Client: The target is an AbiEi family antitoxin from a type IV toxin-antitoxin system of Gammaproteobacteria, possibly just one domain of it.

Target sequence: MSRGLGAIHIWIEHYRTVLRPKLGGIRLVAPGDWREIPLTPNDYWGGEVAADELTRYLQPYELQLFTFEPLQKKLALLKAKPDPAGRLWLVPAFWGKGLDININAKALLAVAELLASSDSRNKEVAELINEQYLHLKILPETRV

My starting minibinder, 83 residues long: SELEEAKEFLKEVLKEMAEAIKNGDHKRVYELFKRAVDRYEDIVDRFKDDLDDDDLDDVFKVFAQILLLILNFKNELKKKKKQ

Backbone model:
Amino acid sequence: MSRGLGAIHIWIEHYRTVLRPKLGGIRLVAPGDWREIPLTPNDYWGGEVAADELTRYLQPYELQLFTFEPLQKKLALLKAKPDPAGRLWLVPAFWGKGLDININAKALLAVAELLASSDSRNKEVAELINEQYLHLKILPETRV
Amino acid sequence: SELEEAKEFLKEVLKEMAEAIKNGDHKRVYELFKRAVDRYEDIVDRFKDDLDDDDLDDVFKVFAQILLLILNFKNELKKKKKQ
């Protein structure tokens, strides 16, 4: 696996600068407790929630939920209110349906999103996840 | 176009990696991953001044699928070693 570690580093930077701004999705009013959001097998936590699941070191504030479900169907099931300033970001999953997301794949999704934020605490948590799961020598720096 | 060709190449590699995993051909999985990495790095280098190009989105998304697949594969091998 040491082969291709440079490619992971490059992809993480491109996630922040190119892919993430174009992912689309819908912003929703976040519930009081993200753990009560009903998930299907087609739903995957990213970002701060994934980071909390991996480390228990972060209390999630921004919520990123990837789904393979059609967004209109998911919106109806969640009964959540659309809000452009909402902290729950419902995002079309960009990887292939049927690909099981294991702990290392979750780590990649979490680190990429944490580094895309400007929050210095998220960078610290990304370093912890990297040390435990990804083992990149240096994480990409967040840039404006 | 070159970006469309890269996207289709990476899609084919992704399909072949999935088949190789299913068939237990672990050497081929890593060979295919290396080809994908080489092509992705080449595209990134040649388009580094145009990274906000919309046509790159699909290339990045397909390569993400390849990364997730190889990470899943490595984890499954680790679990089998423990058994």

Where is the site?

Consultant: It includes the target's helical stretch from R3 to K22, loop residues from F94 to N102, and helical residues from I103 to L109, plus L134. The binder faces it with helices 2 and 3 and the loop between them. All structures and binding effects here are computational predictions, not laboratory measurements. Mutations always refer to the binder, and the parent is the best design so far.

Client: Is the E41D/D53E design predicted to bind more strongly than the start?

Consultant: No, it appears comparable. On helix 2, E41 only grazes target G6, A7 and I10, and the shorter D41 grazes just I10. Loop position 53 loses a faint touch on target K22. Both contacts seem marginal, and the start remains the parent.

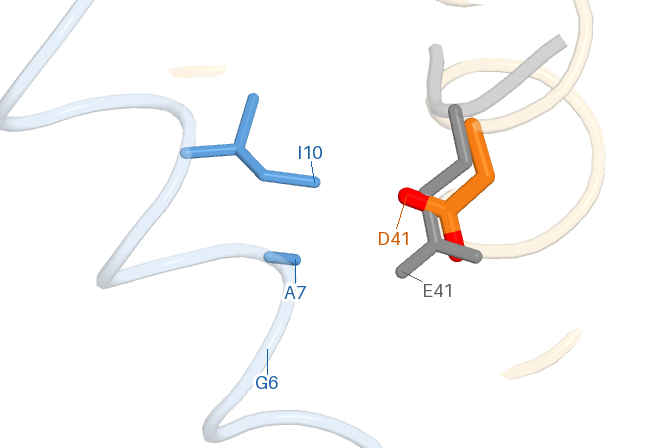
E41D beside target G6, A7 and I10, with the old side chain gray, the new one orange and target residues blue. Each close-up shows one of several predicted models, with close polar atoms joined by dashes; the text counts only contacts that most of the models share.

Client: Would D52E be predicted to bind more weakly than the parent, or more strongly?

Consultant: Probably neither. This loop residue keeps its backbone hydrogen bond to target K22, and the longer glutamate adds a salt bridge. Binder D54 and D57 already pair with that lysine, so another acid may be redundant. The parent stays.

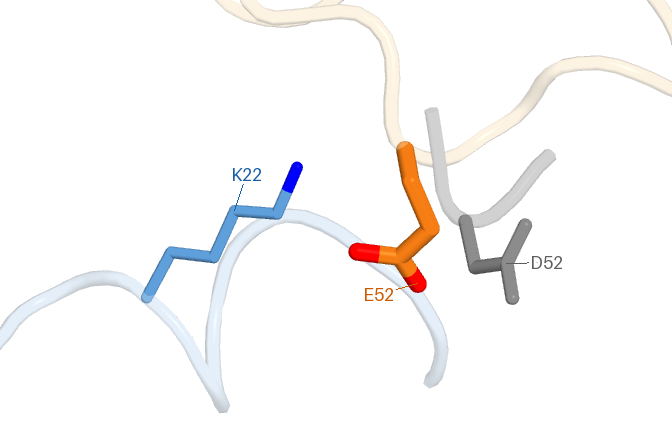
D52E with target K22.

Client: How is binding affected by F33Y/I70V/L71Y?

Consultant: Hardly at all, by prediction, so the parent stands. Y33 sits more loosely against target G4 than F33 does, and V70 loses target M1. On helix 3, Y71 trades leucine's contacts with target N102 and A105 for I8 and L134, keeping N104 and L108. Gains and losses may cancel.

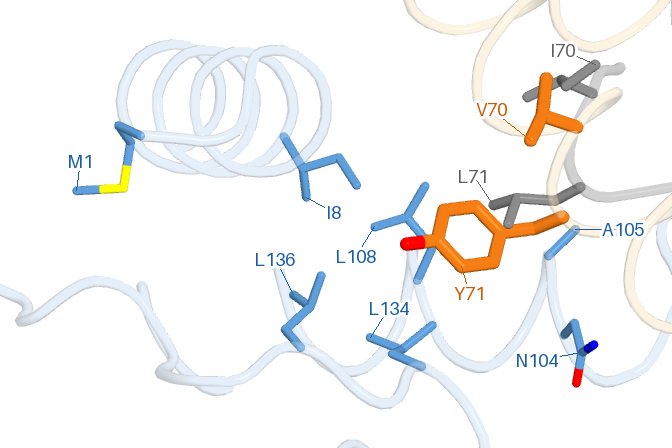
L71Y and I70V among target M1, I8, N104, A105, L108, L134 and L136.

Client: Is E41D/D57E/Q65I predicted to be worse at binding than the parent?

Consultant: No, it is predicted to be equivalent, and is not kept. On helix 3, E57 still lies against target K22 but loses the salt bridge. I65 stays on target W95, though its hydrocarbon side chain cannot make glutamine's hydrogen bond to the G96 backbone. D41 again just brushes target I10. Neither polar link looks essential.

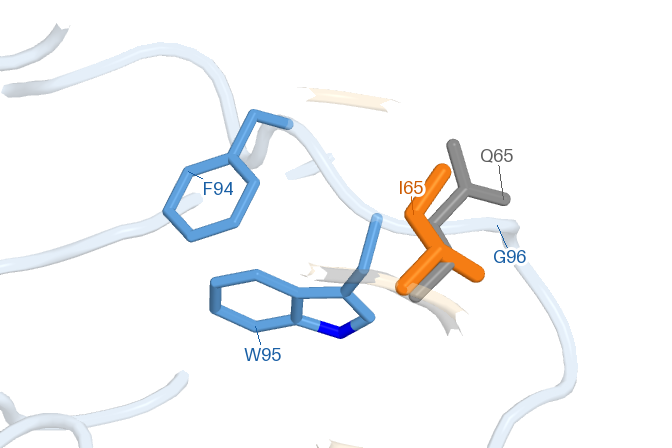
Q65I near target F94, W95 and G96.

Client: Rate F60W/K61R for its predicted effect on binding.

Consultant: Neutral, most likely, leaving the parent in place. W60 on helix 3 rests against target W11 and H14, giving up phenylalanine's V18 contact and backbone hydrogen bond to W11. R61 leaves target L19 and skims F94. Binder D52 and D54 also lose their bonds to target K22. The larger ring may compensate.

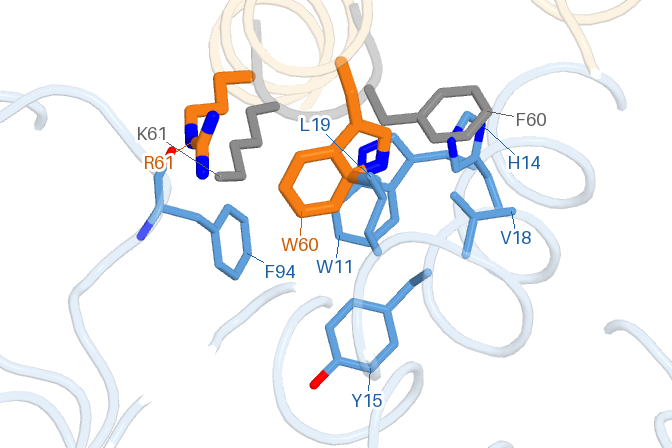
F60W and K61R with target W11, H14, Y15, V18, L19 and F94.

Client: What consequence does Y40I/L51D/L69K have for binding?

Consultant: Essentially none is predicted, so nothing carries forward. I40 on helix 2 lacks tyrosine's hydroxyl and loses the hydrogen bond to target H14. D51 and K69 still meet target V18 and L99, as the leucines do. These positions may be exposed enough to tolerate charge.

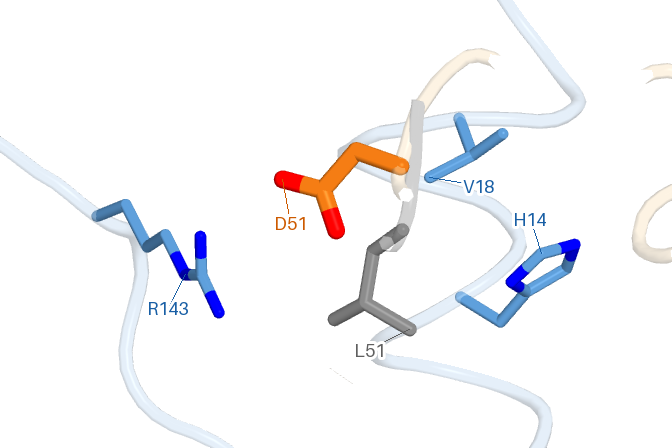
L51D near target H14, V18 and R143.

Client: Is Y40E/D52G/L68R predicted to bind more strongly?

Consultant: No, it is predicted to bind far more weakly and is dropped. No reliable bound arrangement emerges, so the new contacts are unknown. In the parent, Y40 and D52 hydrogen-bond to target H14 and K22, while L68 on helix 3 nestles among target W95, L99, I101 and A105. Burying a charge there is a plausible cause, though the other mutations may contribute.

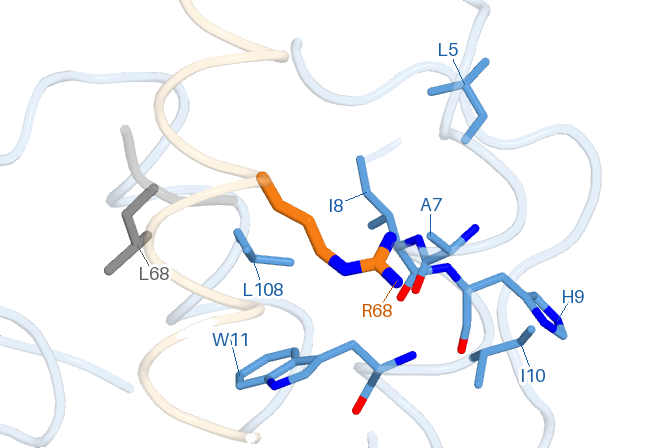
L68R, overlaid on the parent's pose, with target L5, A7, I8, H9, I10, W11 and L108.

Client: Would L3I be expected to weaken binding or strengthen it?

Consultant: Strengthen it, most likely, and this design becomes the parent. Position 3 is on helix 1, where neither leucine nor isoleucine makes lasting contact with the target. The contacts don't explain the gain.

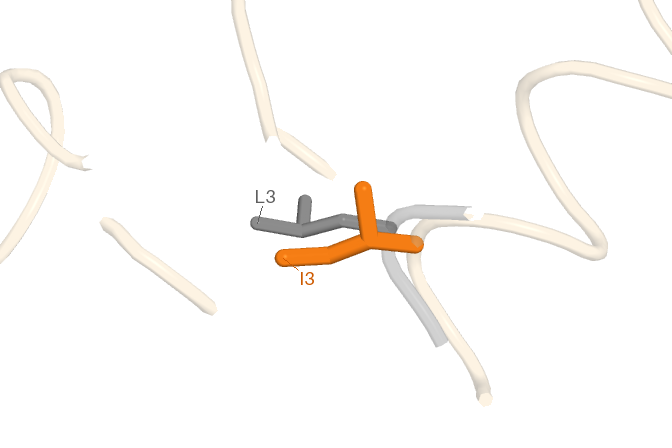
L3I, with no target residue close enough to be drawn.

Client: How does V37W/D54A affect binding?

Consultant: Negatively, according to the prediction, so the L3I parent stays. V37 on helix 2 touches target A7, whereas W37 spreads over R3, G4, G6 and A7 and hydrogen-bonds to the R3 backbone. A54 loses the salt bridge to target K22. That bridge also vanishes in F60W/K61R without apparent cost, so awkward bulk at 37 is a suspect, but the two effects aren't separated.

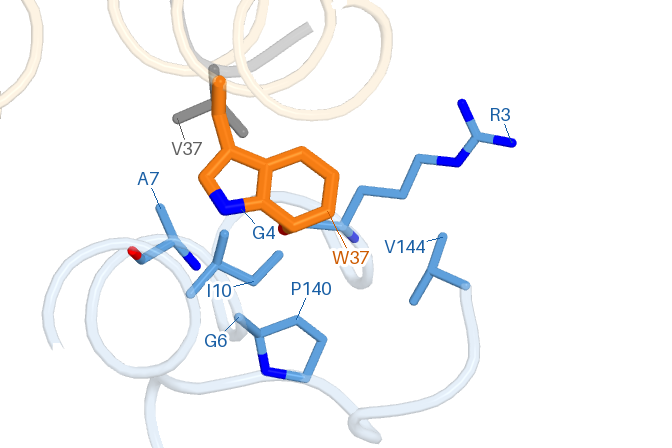
V37W with target R3, G4, G6, A7, I10, P140 and V144.

Client: Is Q65T/L69R expected to be a worse binder than the parent?

Consultant: No, it is predicted to be far better and becomes the new parent. In the outgoing parent Q65 rests on target W95, while T65 hydrogen-bonds to the G96 backbone. R69 keeps leucine's contact with target L99. Binder L68 now reaches target L109, and binder E76 gains a hydrogen bond to target N102 as N72 loses some of its own. Helix 3 may seat better against this region, though neither mutation can take the credit alone.

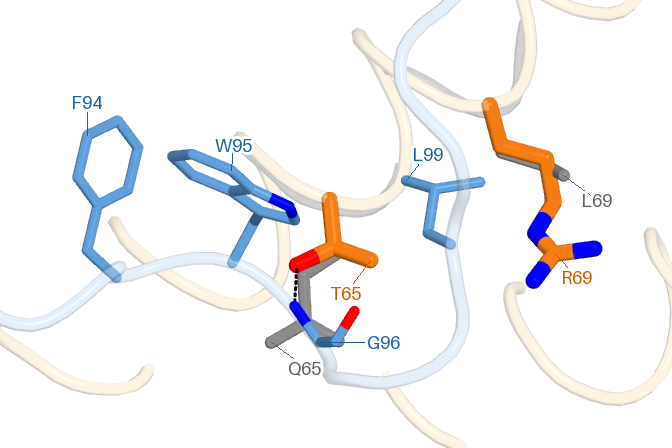
Q65T and L69R beside target F94, W95, G96 and L99.

Client: How would you rate the predicted effect of F33M?

Consultant: Probably neutral, so it is not adopted. The flexible methionine on helix 2 keeps the contact with target G4 and adds L5, while hydrogen bonding to target N102 shifts from binder E76 back to N72. An aromatic ring seems unnecessary at 33.

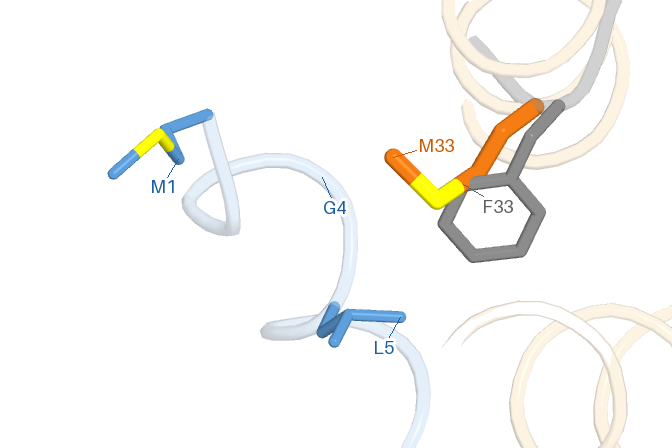
F33M with target M1, G4 and L5.

Client: What does E41L do to binding?

Consultant: Binding is predicted to become stronger, making this the parent. Glutamate only brushes target A7 and I10, whereas leucine settles against A7. Binder Y40 and V44 also gain contact with target I10, and V37 with R3. This nonpolar patch probably prefers a hydrocarbon side chain to either acid, E41 or D41, letting helix 2 sit closer.

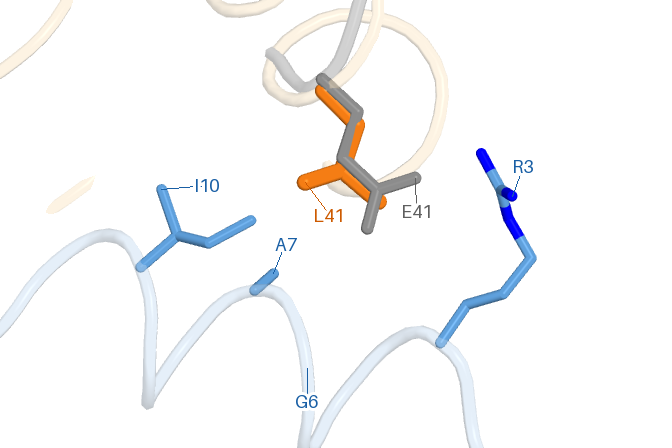
E41L near target R3, G6, A7 and I10.

Client: Is K34D/V37S/A64G predicted to bind more strongly?

Consultant: Yes, it appears to, and it takes over as parent. K34 on helix 2 has no stable target contact, but D34 forms a salt bridge with target R3. S37 retreats from target R3, G4 and A7, and G64 from W11 and F94. Meanwhile binder L41 gains target I10, L68 gains F94, and T65 swaps its G96 hydrogen bond for contact with W95. Charge pairing and extra room could both help, but their shares are unknown.

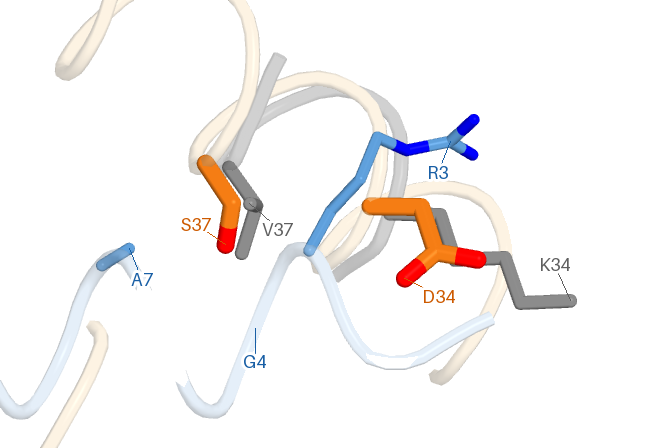
V37S and K34D with target R3, G4 and A7.

Client: Would L67A be predicted to bind more weakly or more strongly?

Consultant: Probably about equally, so the parent holds. L67 on helix 3 touches target I8, W11 and L108, and alanine keeps only I8. Binder F33 and Y40 pick up contacts along target A7, I8 and I10, while hydrogen bonds to target H14 and K22 disappear. The binder may shift to offset the lost bulk.

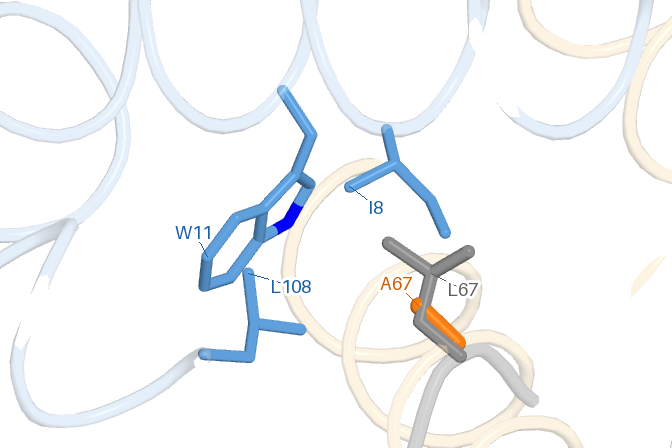
L67A facing target I8, W11 and L108.

Client: How is binding affected by L41I/L67A?

Consultant: It isn't much, in the prediction, and the parent is unchanged. I41 covers target A7 and I10 just as leucine does, and A67 again keeps only target I8. Since L67A alone is also neutral, either branched hydrophobic residue seems to serve at 41.

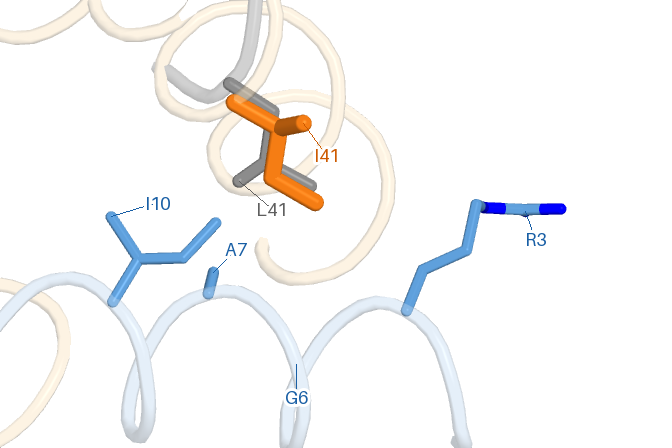
L41I near target R3, G6, A7 and I10.

Client: Is L56Y/D57I/K74L worse than the parent?

Consultant: No, its predicted binding is equivalent, and it is set aside. On helix 3, Y56 reaches target V18, which L56 doesn't steadily touch. I57 trades the salt bridge for nonpolar contact with target V18 and K22, and L74, like lysine, only skims target N104. Binder Y40, V44 and L51 lose target H14, perhaps cancelling the gains at V18.

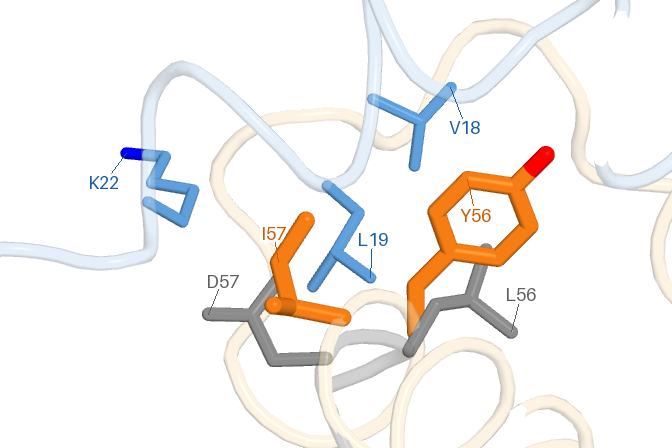
D57I and L56Y with target V18, L19 and K22.

Client: Rate N75Q for its expected effect on binding.

Consultant: Most likely neutral, so the parent remains. N75 on helix 3 lies against target N102 and N104. The longer glutamine adds contact with I103 and a hydrogen bond to N104. At the interface's edge, such a bond may merely replace one with water.

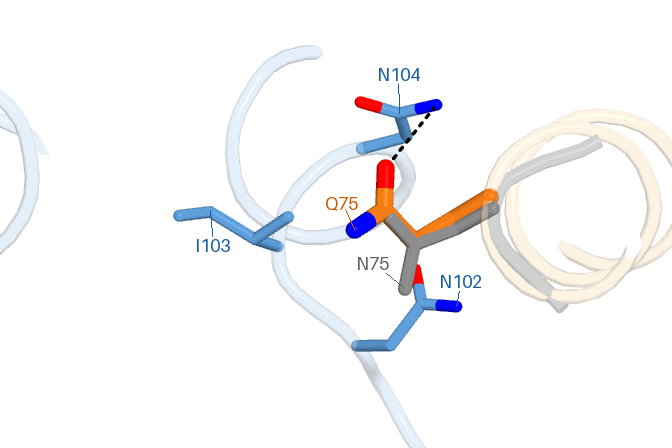
N75Q beside target N102, I103 and N104.

Client: What consequence does T65E/L68P have?

Consultant: Binding is predicted to become far weaker, and the design is rejected. E65 keeps target W95, adding L99 and a hydrogen bond to the G96 backbone. P68 retains target A105 and L108 but loses F94, W95 and L109, and binder L71 slips off target A105 and L108. Proline lacks the backbone NH a helix needs, so it probably distorts helix 3 while emptying the pocket, although E65 may share the blame.

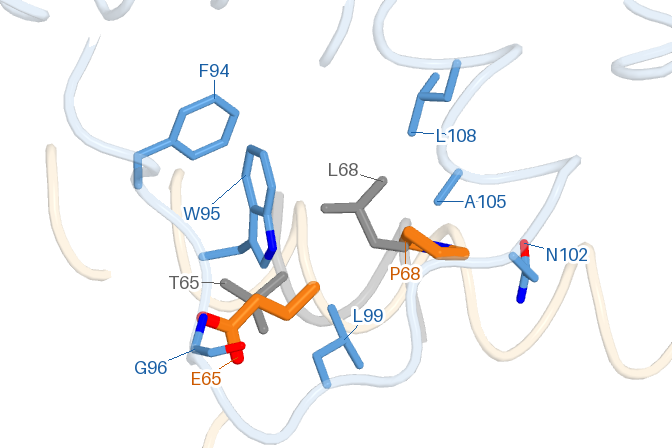
L68P and T65E among target F94, W95, G96, L99, N102, A105 and L108.

Client: Which design is best overall?

Consultant: The one carrying L3I/K34D/V37S/E41L/A64G/Q65T/L69R. It is predicted to bind far better than the start, with a confidently modelled interface.

Its sequence: SEIEEAKEFLKEVLKEMAEAIKNGDHKRVYELFDRASDRYLDIVDRFKDDLDDDDLDDVFKVFGTILLRILNFKNELKKKKKQ

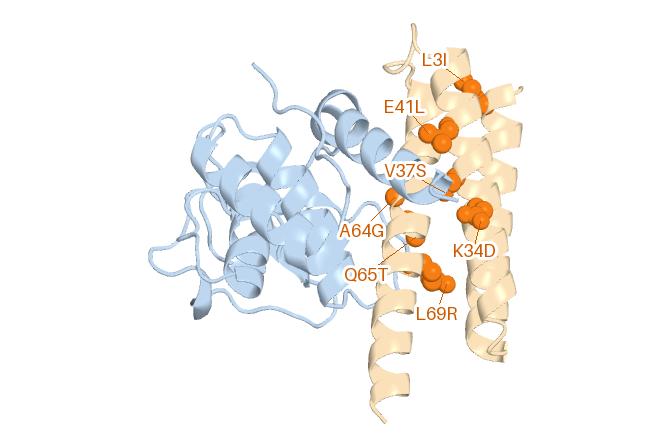
The whole final complex, with the target pale blue, the binder pale orange and side chains that differ from the start as orange spheres.

Client: So what does this target want from a binder?

Consultant: The predictions favor a hydrophobic face on helix 3, centered on L68 among target F94, W95, A105, L108 and L109. Binder F60, F63, L67 and L71 extend it over target A7, I8, W11, H14 and L134, though 60 and 71 appear to tolerate larger rings and 67 tolerates alanine. On helix 2, they favor leucine or isoleucine at 41 against target A7 and I10. T65 with R69 is favored as a pair, and D34 with small residues at 37 and 64 as a set. I3 helps for reasons the contacts don't show.

Polar contacts border this core: binder D34 and D38 with target R3, Y40 with H14, D52, D54 and D57 with K22, and N72 with N102. Extra bonds to target K22 or N104 bring no predicted gain. Avoid arginine or proline at 68, each present in a design predicted to be far weaker, and be wary of tryptophan at 37, remembering that all of these appear only alongside other mutations.